The binder covers a patch of an N-acetyltransferase domain-containing protein from Eggerthia catenaformis. This surface is made of a helix, parts of strands and several loops, with many lysines and arginines among its nonpolar side chains.

The target's sequence is: MIHLQTLTSAEDLAFFEKVNLLFPEEERFEIKEFLDAQDKGLLNIYKIVADCPIGFSVISVDEEAVFIFYLAFDKEFQSQGYGSEVLNTYKELFKDKQLILEVEKVDNKTPFESLRMRRRRFYLKNHFHLSHYETHFKGVDFQVMCTGKDLKVQSFKSILSALSQMGYIPALTQLKVQKK

The 93-residue binder starts as: MKKYDFSEDMSLEEIFEFIKEYLEDEHIEELEKFIKDNDLKVVQTKVDGDDFINIRFNDESLIEFDINEDYVYAQLYVNDGENEEFFEPKEDE

A model of the two together, with the target as the first chain:
């Protein structure tokens, strides 16, 4: 069983920094930027705790949607089901809201066992689905995934507008969809 | 239960017979036509659990299907990188 807790100590910040370093430098936000954004009410930072601290999650909440900006575990705690437990916790806490996130875009050259493919399949198994939207940020393309029905695009845009204050300004594109 | 279980041993025909409960006939026909017109042969089939299948062809094109209680999707990625097709599931009747 996991619990979500706010950051309260220097040890929490040091651990957050350690986990944050797992992200590519060009896509990484500094810990100070996360803390400043939280102080402005733009997002919430949670330490993920099982028997010990194991990772972090960052979310931004709108009236109808929750954007999971960050979900990461220290290396020794990866691939042990903790990610699914966090997603289930969010589904319960925010049962009246759509959960939204981004994964790096895959294509026909992306190996099945690659980290990108495994991350995407992880979210598919957790009842997220590909929306008809992509984002582009700092040279990286992402696929937007969400729970429930169609993406609540106005809520997502509202969240992105708020996060622009910390420098997260992706280009949002709607994909062409084959329909009957 | 087992009629929703993808396996790496399934032929294309078996996979499409399974998925046609979830996609309109014209979407299945479009995928079949793409395979036939390009003389494609499966070079790799991978599954993840019982509800996700990834089918790679000899020209590096890729078809993916995912089925779960909340949604179904099918996607075709063609080798030239410009053609991605996203197929909506059938409407409930």
């Amino acid at each position: 069983m996991i619990h979500l807790q706010t950051l309260t100590s220097a040890e929490d910040l040091a651990f957050f920094e350690k986990v944050n370093l797992l992200f590519p430098e060009e896509e990484r936000f500094e810990i100070k930027e996360f803390l400043d954004a939280q102080d402005k009410g733009l997002l919430n930072i949670y330490k993920i705790v099982a028997d010990c601290p194991i990772g972090f999650s960052v979310i931004s909440v709108d009236e109808e949607a929750v954007f999971i900006f960050y979900l990461a575990f220290d290396k020794e705690f990866q691939s042990q089901g903790y990610g699914s437990e966090v997603l289930n916790t969010y589904k319960e806490l925010f049962k009246d809201k759509q959960l939204i996130l981004e994964v790096e875009k895959v294509d026909n050259k992306t190996p099945f066992e690659s980290l990108r493919m495994r991350r995407r399949r992880f979210y598919l198994k957790n009842h997220f689905h590909l929306s008809h939207y992509e984002t582009h940020f700092k040279g990286v393309d992402f696929q937007v995934m969400c729970t429930g029905k169609d993406l609540k695009v106005q809520s997502f845009k509202s969240i992105l507008s708020a996060l622009s204050q910390m420098g997260y300004i992706p280009a949002l594109t709607q994909l062409k969809v084959q329909k009957k | 239960m087992k009629k929703y279980d993808f396996s790496e041993d399934m032929s294309l025909e078996e996979i499409f017979e399974f998925i046609k409960e979830y996609l309109e006939d014209e979407h299945i026909e479009e995928l079949e036509k793409f395979i036939k017109d390009n003389d494609l042969k499966v070079v790799q089939t991978k599954v993840d659990g019982d509800d996700f299948i990834n089918i790679r062809f000899n020209d590096e094109s890729l078809i993916e299907f995912d089925i779960n209680e909340d949604y179904v999707y099918a996607q075709l990625y063609v080798n030239d990188g410009e053609n991605e097709e996203f197929f909506e599931p059938k409407e409930d009747e």

Every structure and binding change described here comes from computer prediction, and none was measured in the lab. All the target residues mentioned are numbered above 100, so lower numbers always belong to the binder. Each mutant is made from the best design so far and compared with it.

The binder's E84, in a loop, forms a salt bridge with the target's K105 but also sits near the negative E134. Could E84R give the binder a tighter hold? Yes, the predicted hold is tighter, and the substitution is kept. The arginine only grazes Q178, and the salt bridge from E60 to K109 is lost, so the gain may come from removing the repulsion with E134.

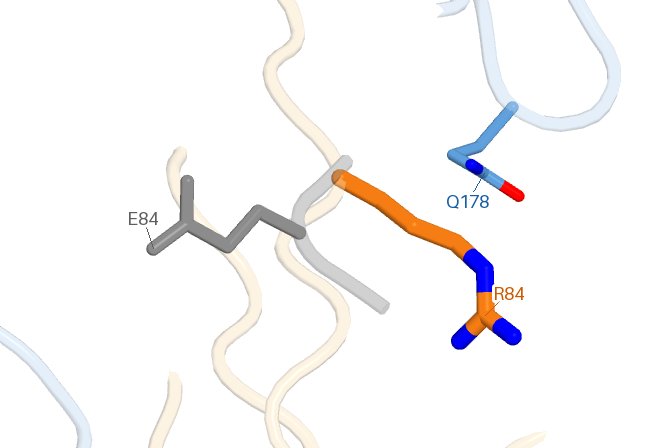
E84R near the target's Q178, with the old side chain in gray, the new one in orange and the target in blue. Only one of the repeated predictions is pictured each time, with dashes for its possible hydrogen bonds; a bond that most other predictions lack is treated as absent in the text.

R56, on the binder's second strand, hydrogen bonds to the backbone of N108, while F87, on the fifth, rests against H129. With R56Y and F87W together, would the binder hold on more firmly? No, it is predicted to hold far less firmly, and the model finds no reliable placement for it. Tyrosine may be unable to replace arginine's hydrogen bond, or tryptophan may be too bulky, but the two effects cannot be separated.

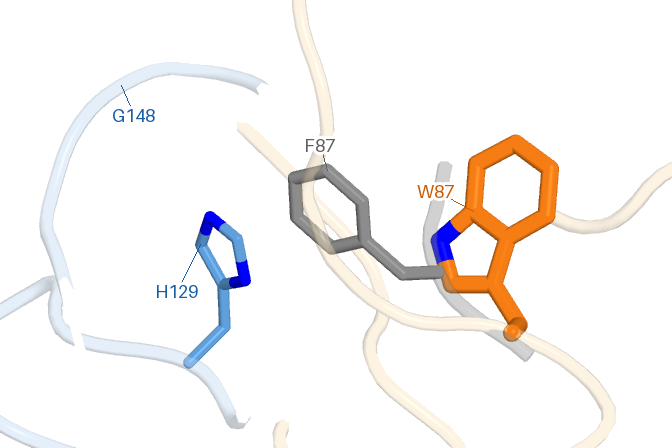
F87W with the target's H129 and G148.

F52, also on the second strand, lies against the target's F112, R121 and L124. Should F52S be considered a downgrade? Yes, a large one in the prediction, which leaves the binding position uncertain. A small, polar serine probably cannot cover the nonpolar surface formed by the target's ring, leucine and arginine stem.

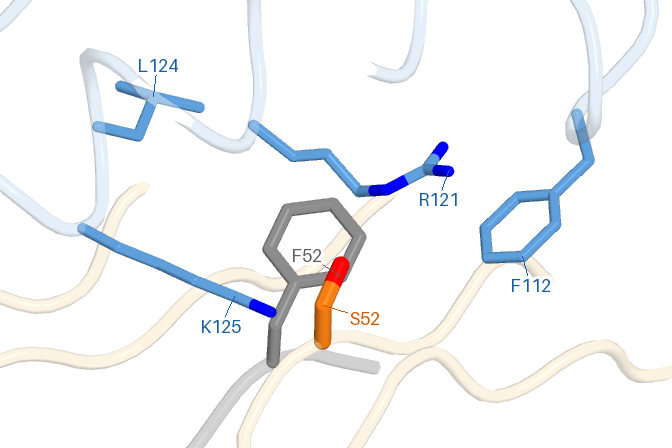
F52S with the target's F112, R121, L124 and K125.

The loop residue N79 makes only glancing contact with N108. Does N79S gain binding? No, predicted binding falls sharply, and no dependable arrangement of the complex emerges. So light a contact does not explain the loss, though asparagine might help shape the binder's loop.

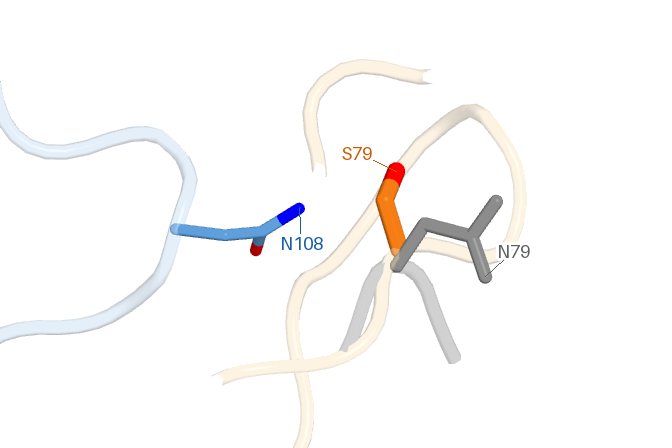
N79S beside the target's N108.

On the fifth strand, E85 brushes L130, H132, Q143 and L175, and F86 now has no lasting contact with the target. Would E85M with F86Y make the binder better? Probably, yes: it is predicted to be far better, and both substitutions are carried forward. The binder shifts, bringing M85 against Q178 and Y86 against S131 and H132. Elsewhere, F52 reaches M117, D66 meets L124, and N68 hydrogen bonds to the backbone of H127, while a few other contacts lapse. Shedding a charge and adding a hydroxyl may suit this partly polar surface, but neither substitution can be credited alone.

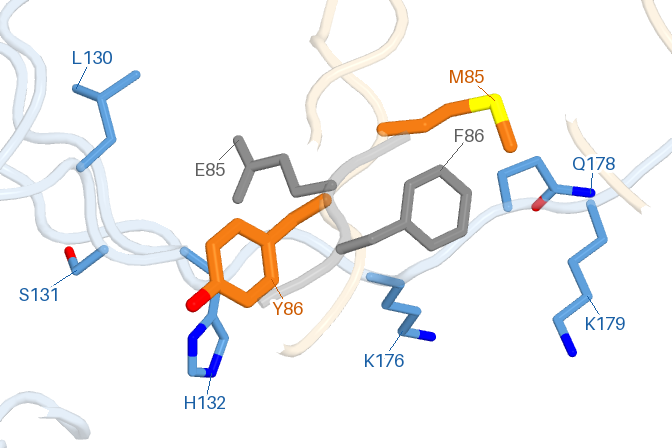
E85M and F86Y with the target's L130, S131, H132 and Q178.

Y86 now leans on S131 and H132. Is the interaction likely to be reinforced by Y86E? No, the model suggests it is undermined. The glutamate hydrogen bonds to H132 and touches V177, and its backbone pairs with Q178 and K180. However, the binder moves, losing the contacts of F52 with M117 and N68 with H127. Tyrosine's broad ring may seat this strand better, even though glutamate finds hydrogen bonds of its own.

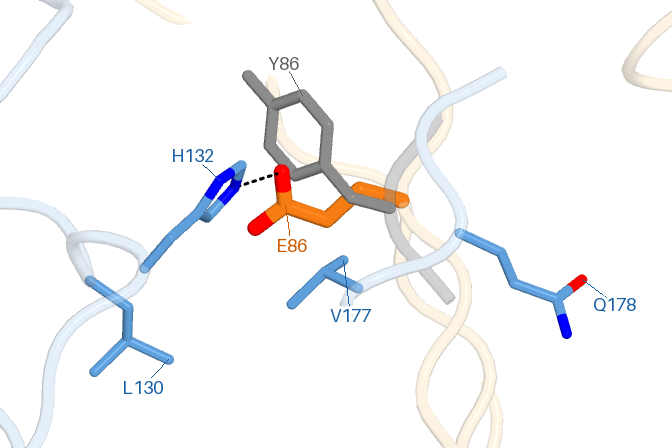
Y86E with the target's L130, H132, V177 and Q178.

D48, on the first strand, forms salt bridges with R121 and K125 of the target's helix. Could D48N tighten the hold? No, the computed hold is looser. Asparagine has nearly the same shape and still touches R121, but both salt bridges disappear, which suggests that the negative charge is what matters here.

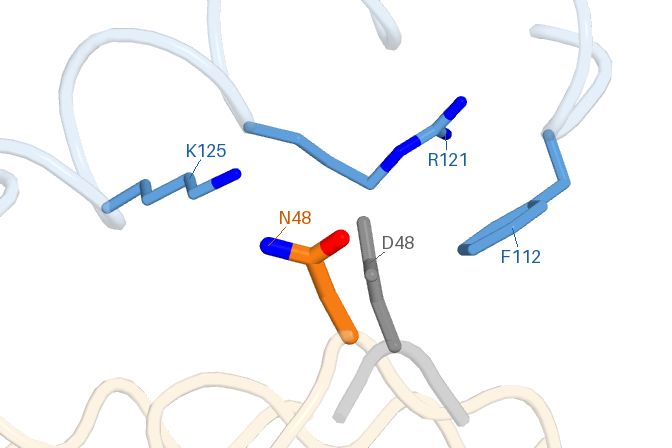
D48N with the target's F112, R121 and K125.

H27, on the binder's second helix, rests against K179. If it were replaced to give H27R, would the binder hold more firmly? No, much less firmly, according to the model. The arginine finds no stable partner, and the binder shifts, giving up contacts with M117 and K149. A positive side chain may be unwelcome so near the target's K179 and K180.

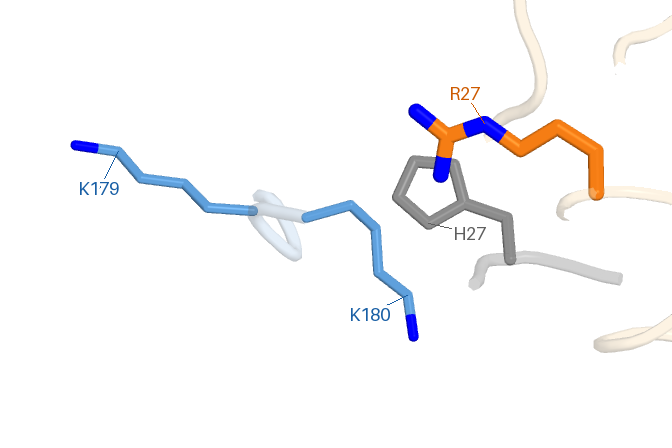
H27R near the target's K179 and K180.

N83, in the loop before the fifth strand, touches L175. Is N83H a step down from the best design so far? Yes, a steep one by prediction. Histidine makes no persistent contact, and in the shifted complex R84 lies near the similarly charged K105. The ring may fit this loop poorly and push its neighbor into a less favorable setting.

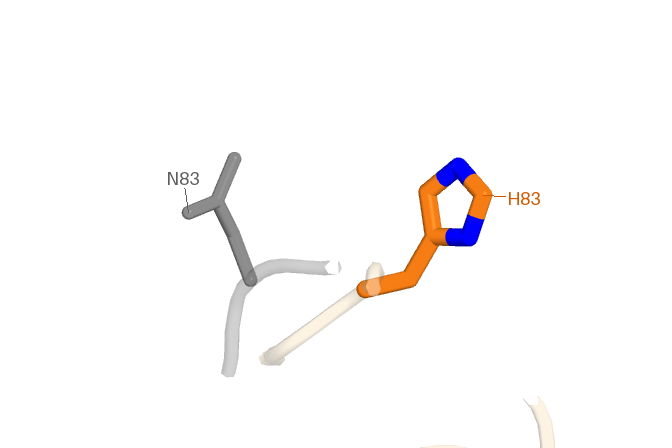
The binder's N83H substitution, with no target residue close enough to be drawn.

N79 still only skims N108. Should N79Y count as a gain in binding? No, it brings a large predicted loss. Tyrosine merely brushes N108 and K109, while the binder moves and loses the contacts of F52 with M117 and D66 with L124. Since both a smaller and a larger residue fare badly, asparagine's particular geometry may matter more than its contact area.

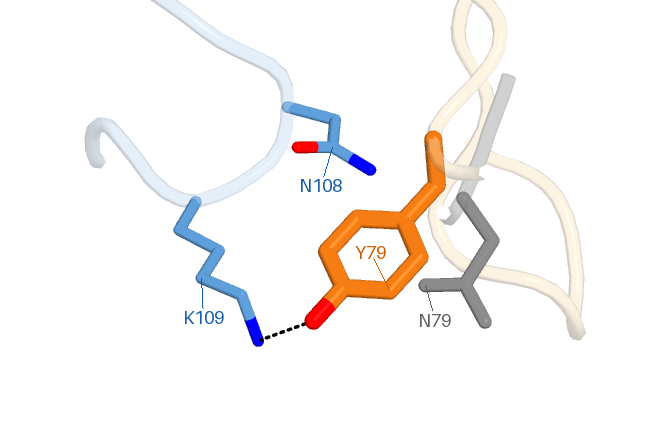
N79Y with the target's N108 and K109.

E91, near the binder's C-terminus, forms a salt bridge with K149. Would E91R improve the binder? Probably not; the prediction looks worse. Arginine makes a salt bridge with D150 instead, but E88 now sits near that same acid, Y71 leaves K149, and N68 leaves H127. One salt bridge apparently cannot stand in for another when the surrounding contacts suffer.

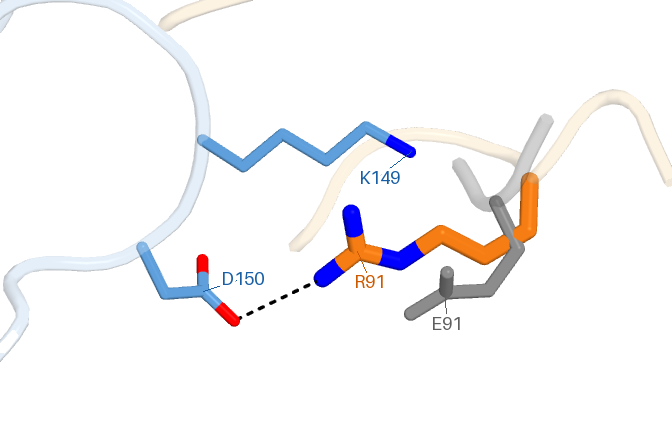
E91R with the target's K149 and D150.

D51, on the second strand, lightly touches L124 and K125, and Y73, on the fourth, lies against H129 and hydrogen bonds to it. Are D51I and Y73R together likely to strengthen the interaction? No, they are predicted to weaken it greatly, and the model cannot place the binder with any confidence. Removing an acid and adding a base may both be costly on a lysine-rich surface, as may losing the tyrosine ring, but the blame cannot be divided.

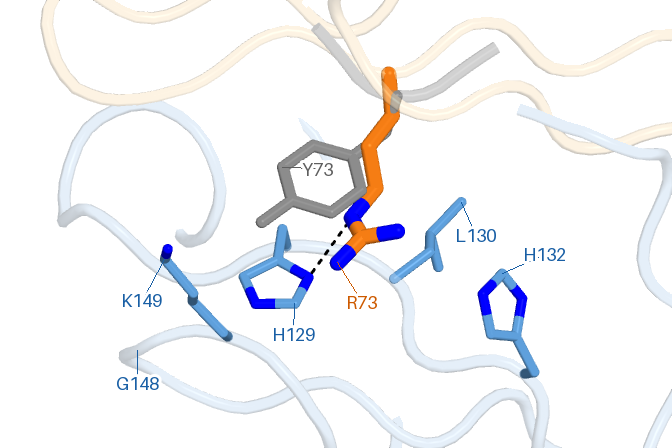
Y73R with the target's H129, L130, H132 and K149.

In the best design so far, R84 lies along L130 and L175, hydrogen bonds to the backbone of S131 and forms a salt bridge with E134. Could the reversal R84E give a tighter hold? No, the modelled hold is far looser. Glutamate recovers its salt bridge with K105, but again sits near E134 and loses arginine's contacts. In agreement with the first mutant, this spot seems to prefer a long, positive side chain.

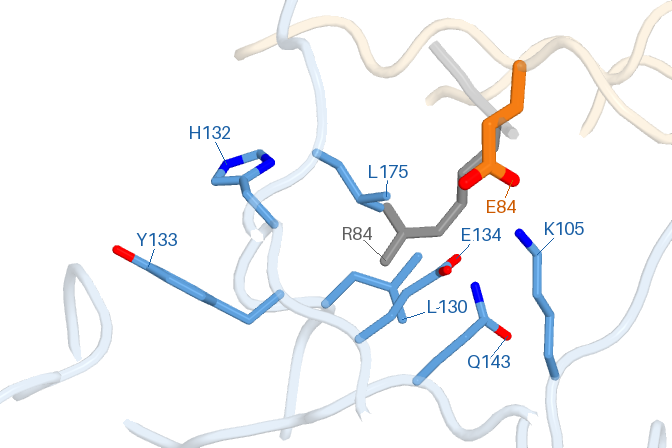
R84E with the target's K105, L130, E134 and L175.

L62, on the third strand, presses against N108. Would the binder grip more firmly with L62S? No, less firmly in the prediction. Serine keeps no regular contact, and N54 also parts from F112 and N68 from H127. Although N108 is polar, leucine's bulk seems useful for filling the space beside it.

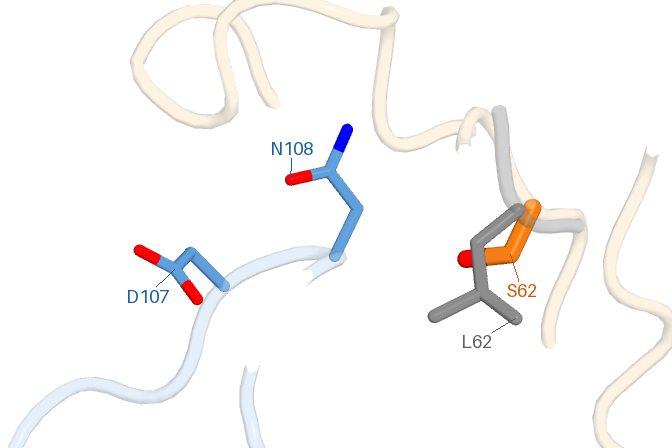
L62S with the target's D107 and N108.

D66, on the third strand, touches L124, while R84 has its contacts with L130, S131, E134 and L175. Is D66L with R84A a downgrade? Yes, the computed drop is large. Leucine meets L124 and K125, but alanine offers only backbone pairing with Q178, and the binder shifts. Losing arginine's contacts is a plausible cause, though D66L is not tested alone and may contribute.

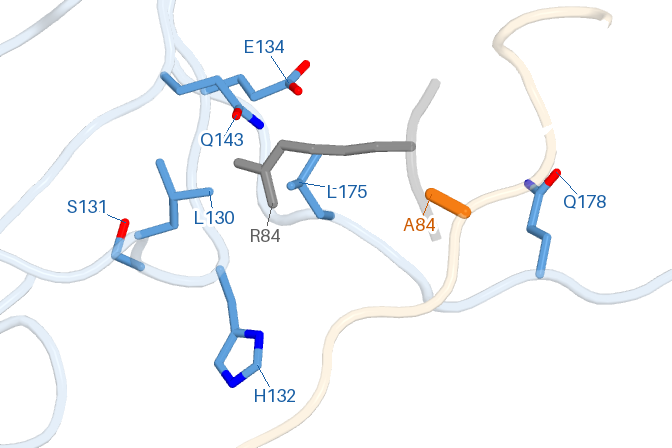
R84A with the target's L130, S131, E134, L175 and Q178.

E91 still pairs with the positive charge of K149. Does the E91M mutant gain binding? No, it is expected to lose binding. Methionine lies against K149 but cannot form a salt bridge, and the contacts of P89 with K149 and N68 with H127 disappear. Taken with E91R, this points to a preference for negative charge at this position.

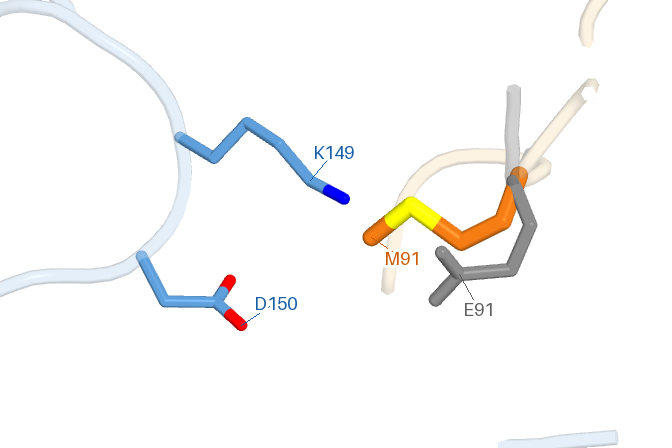
E91M with the target's K149 and D150.

N83 touches L175, and M85 rests against Q178. Would N83W with M85H make a better binder? Probably not; it looks worse in the model. Tryptophan reaches K105, V106, R120 and Q143 and hydrogen bonds to the backbone of V106, while histidine meets L130 and H132. Yet the binder shifts, separating F52 from M117 and N68 from H127. The new contacts may come at the expense of the overall fit, though it is unclear which substitution is responsible.

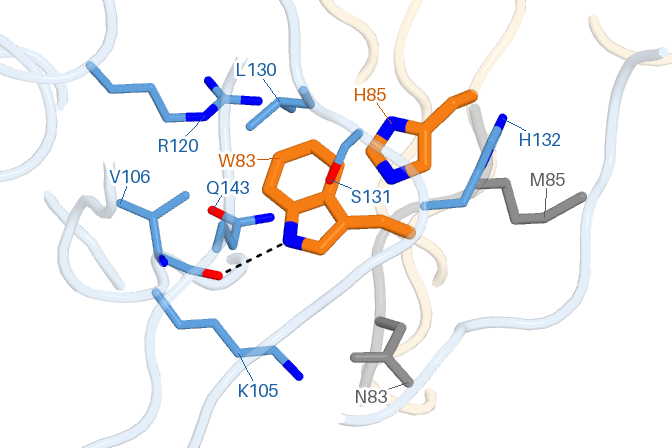
N83W and M85H with the target's K105, V106, R120, L130 and H132.

M85 remains against Q178 in the best design so far. Is M85R likely to reinforce the interaction? Yes, the prediction improves, and the substitution is kept. Arginine makes only faint contact with Q178, so the contacts do not explain the gain. A long, polar side chain may simply suit this position at the edge of the interface.

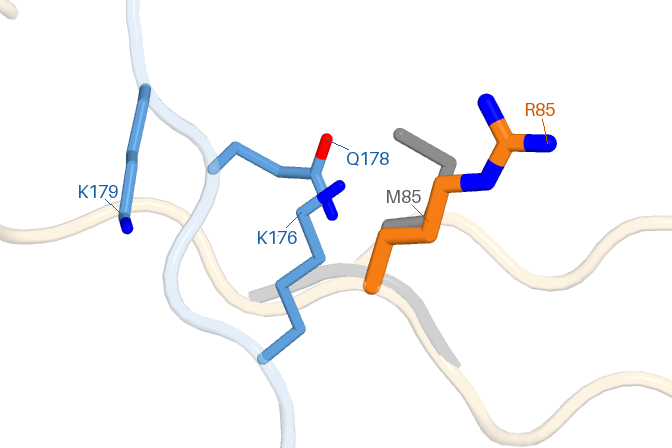
M85R with the target's K176, Q178 and K179.

That mutant is the best design overall. It differs from the start by E84R, E85R and F86Y, and it is predicted to bind far better, with a confidently modelled interface.

Its sequence is: MKKYDFSEDMSLEEIFEFIKEYLEDEHIEELEKFIKDNDLKVVQTKVDGDDFINIRFNDESLIEFDINEDYVYAQLYVNDGENRRYFEPKEDE

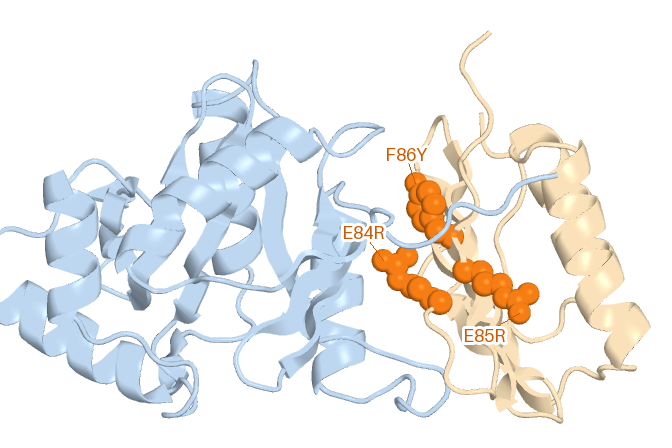
The final complex, with the target in pale blue, the binder in pale orange and the side chains that differ from the start as orange spheres.

Around the target's helix, the predictions favor an aromatic ring at binder position 52, covering F112, M117, R121 and L124, and an acid at 48 to pair with R121 and K125. Beside the N108 loop, they favor leucine at 62 and asparagine at 79. R56, E60, E64 and Y77 add polar contacts in this region, although none is changed on its own.

Across the rest of the site, the predictions favor arginine at 84, reaching E134 and the backbone of S131 while lying along L130 and L175. They also prefer tyrosine to glutamate at 86, against S131, H132 and V177, and an acid at 91 facing K149. Arginine does best among the residues tried at 85, for reasons that remain unclear, and H27 and N83 are best left as they are.

The changes to avoid, by these predictions, are shrinking the nonpolar side chains at 52 and 62, removing the acids at 48 and 91, and placing an acid near E134 or an arginine at 27, near K179. Charge seems to need matching to each local partner even on this largely positive surface, and new contacts are a poor trade when they disturb how the rest of the binder sits.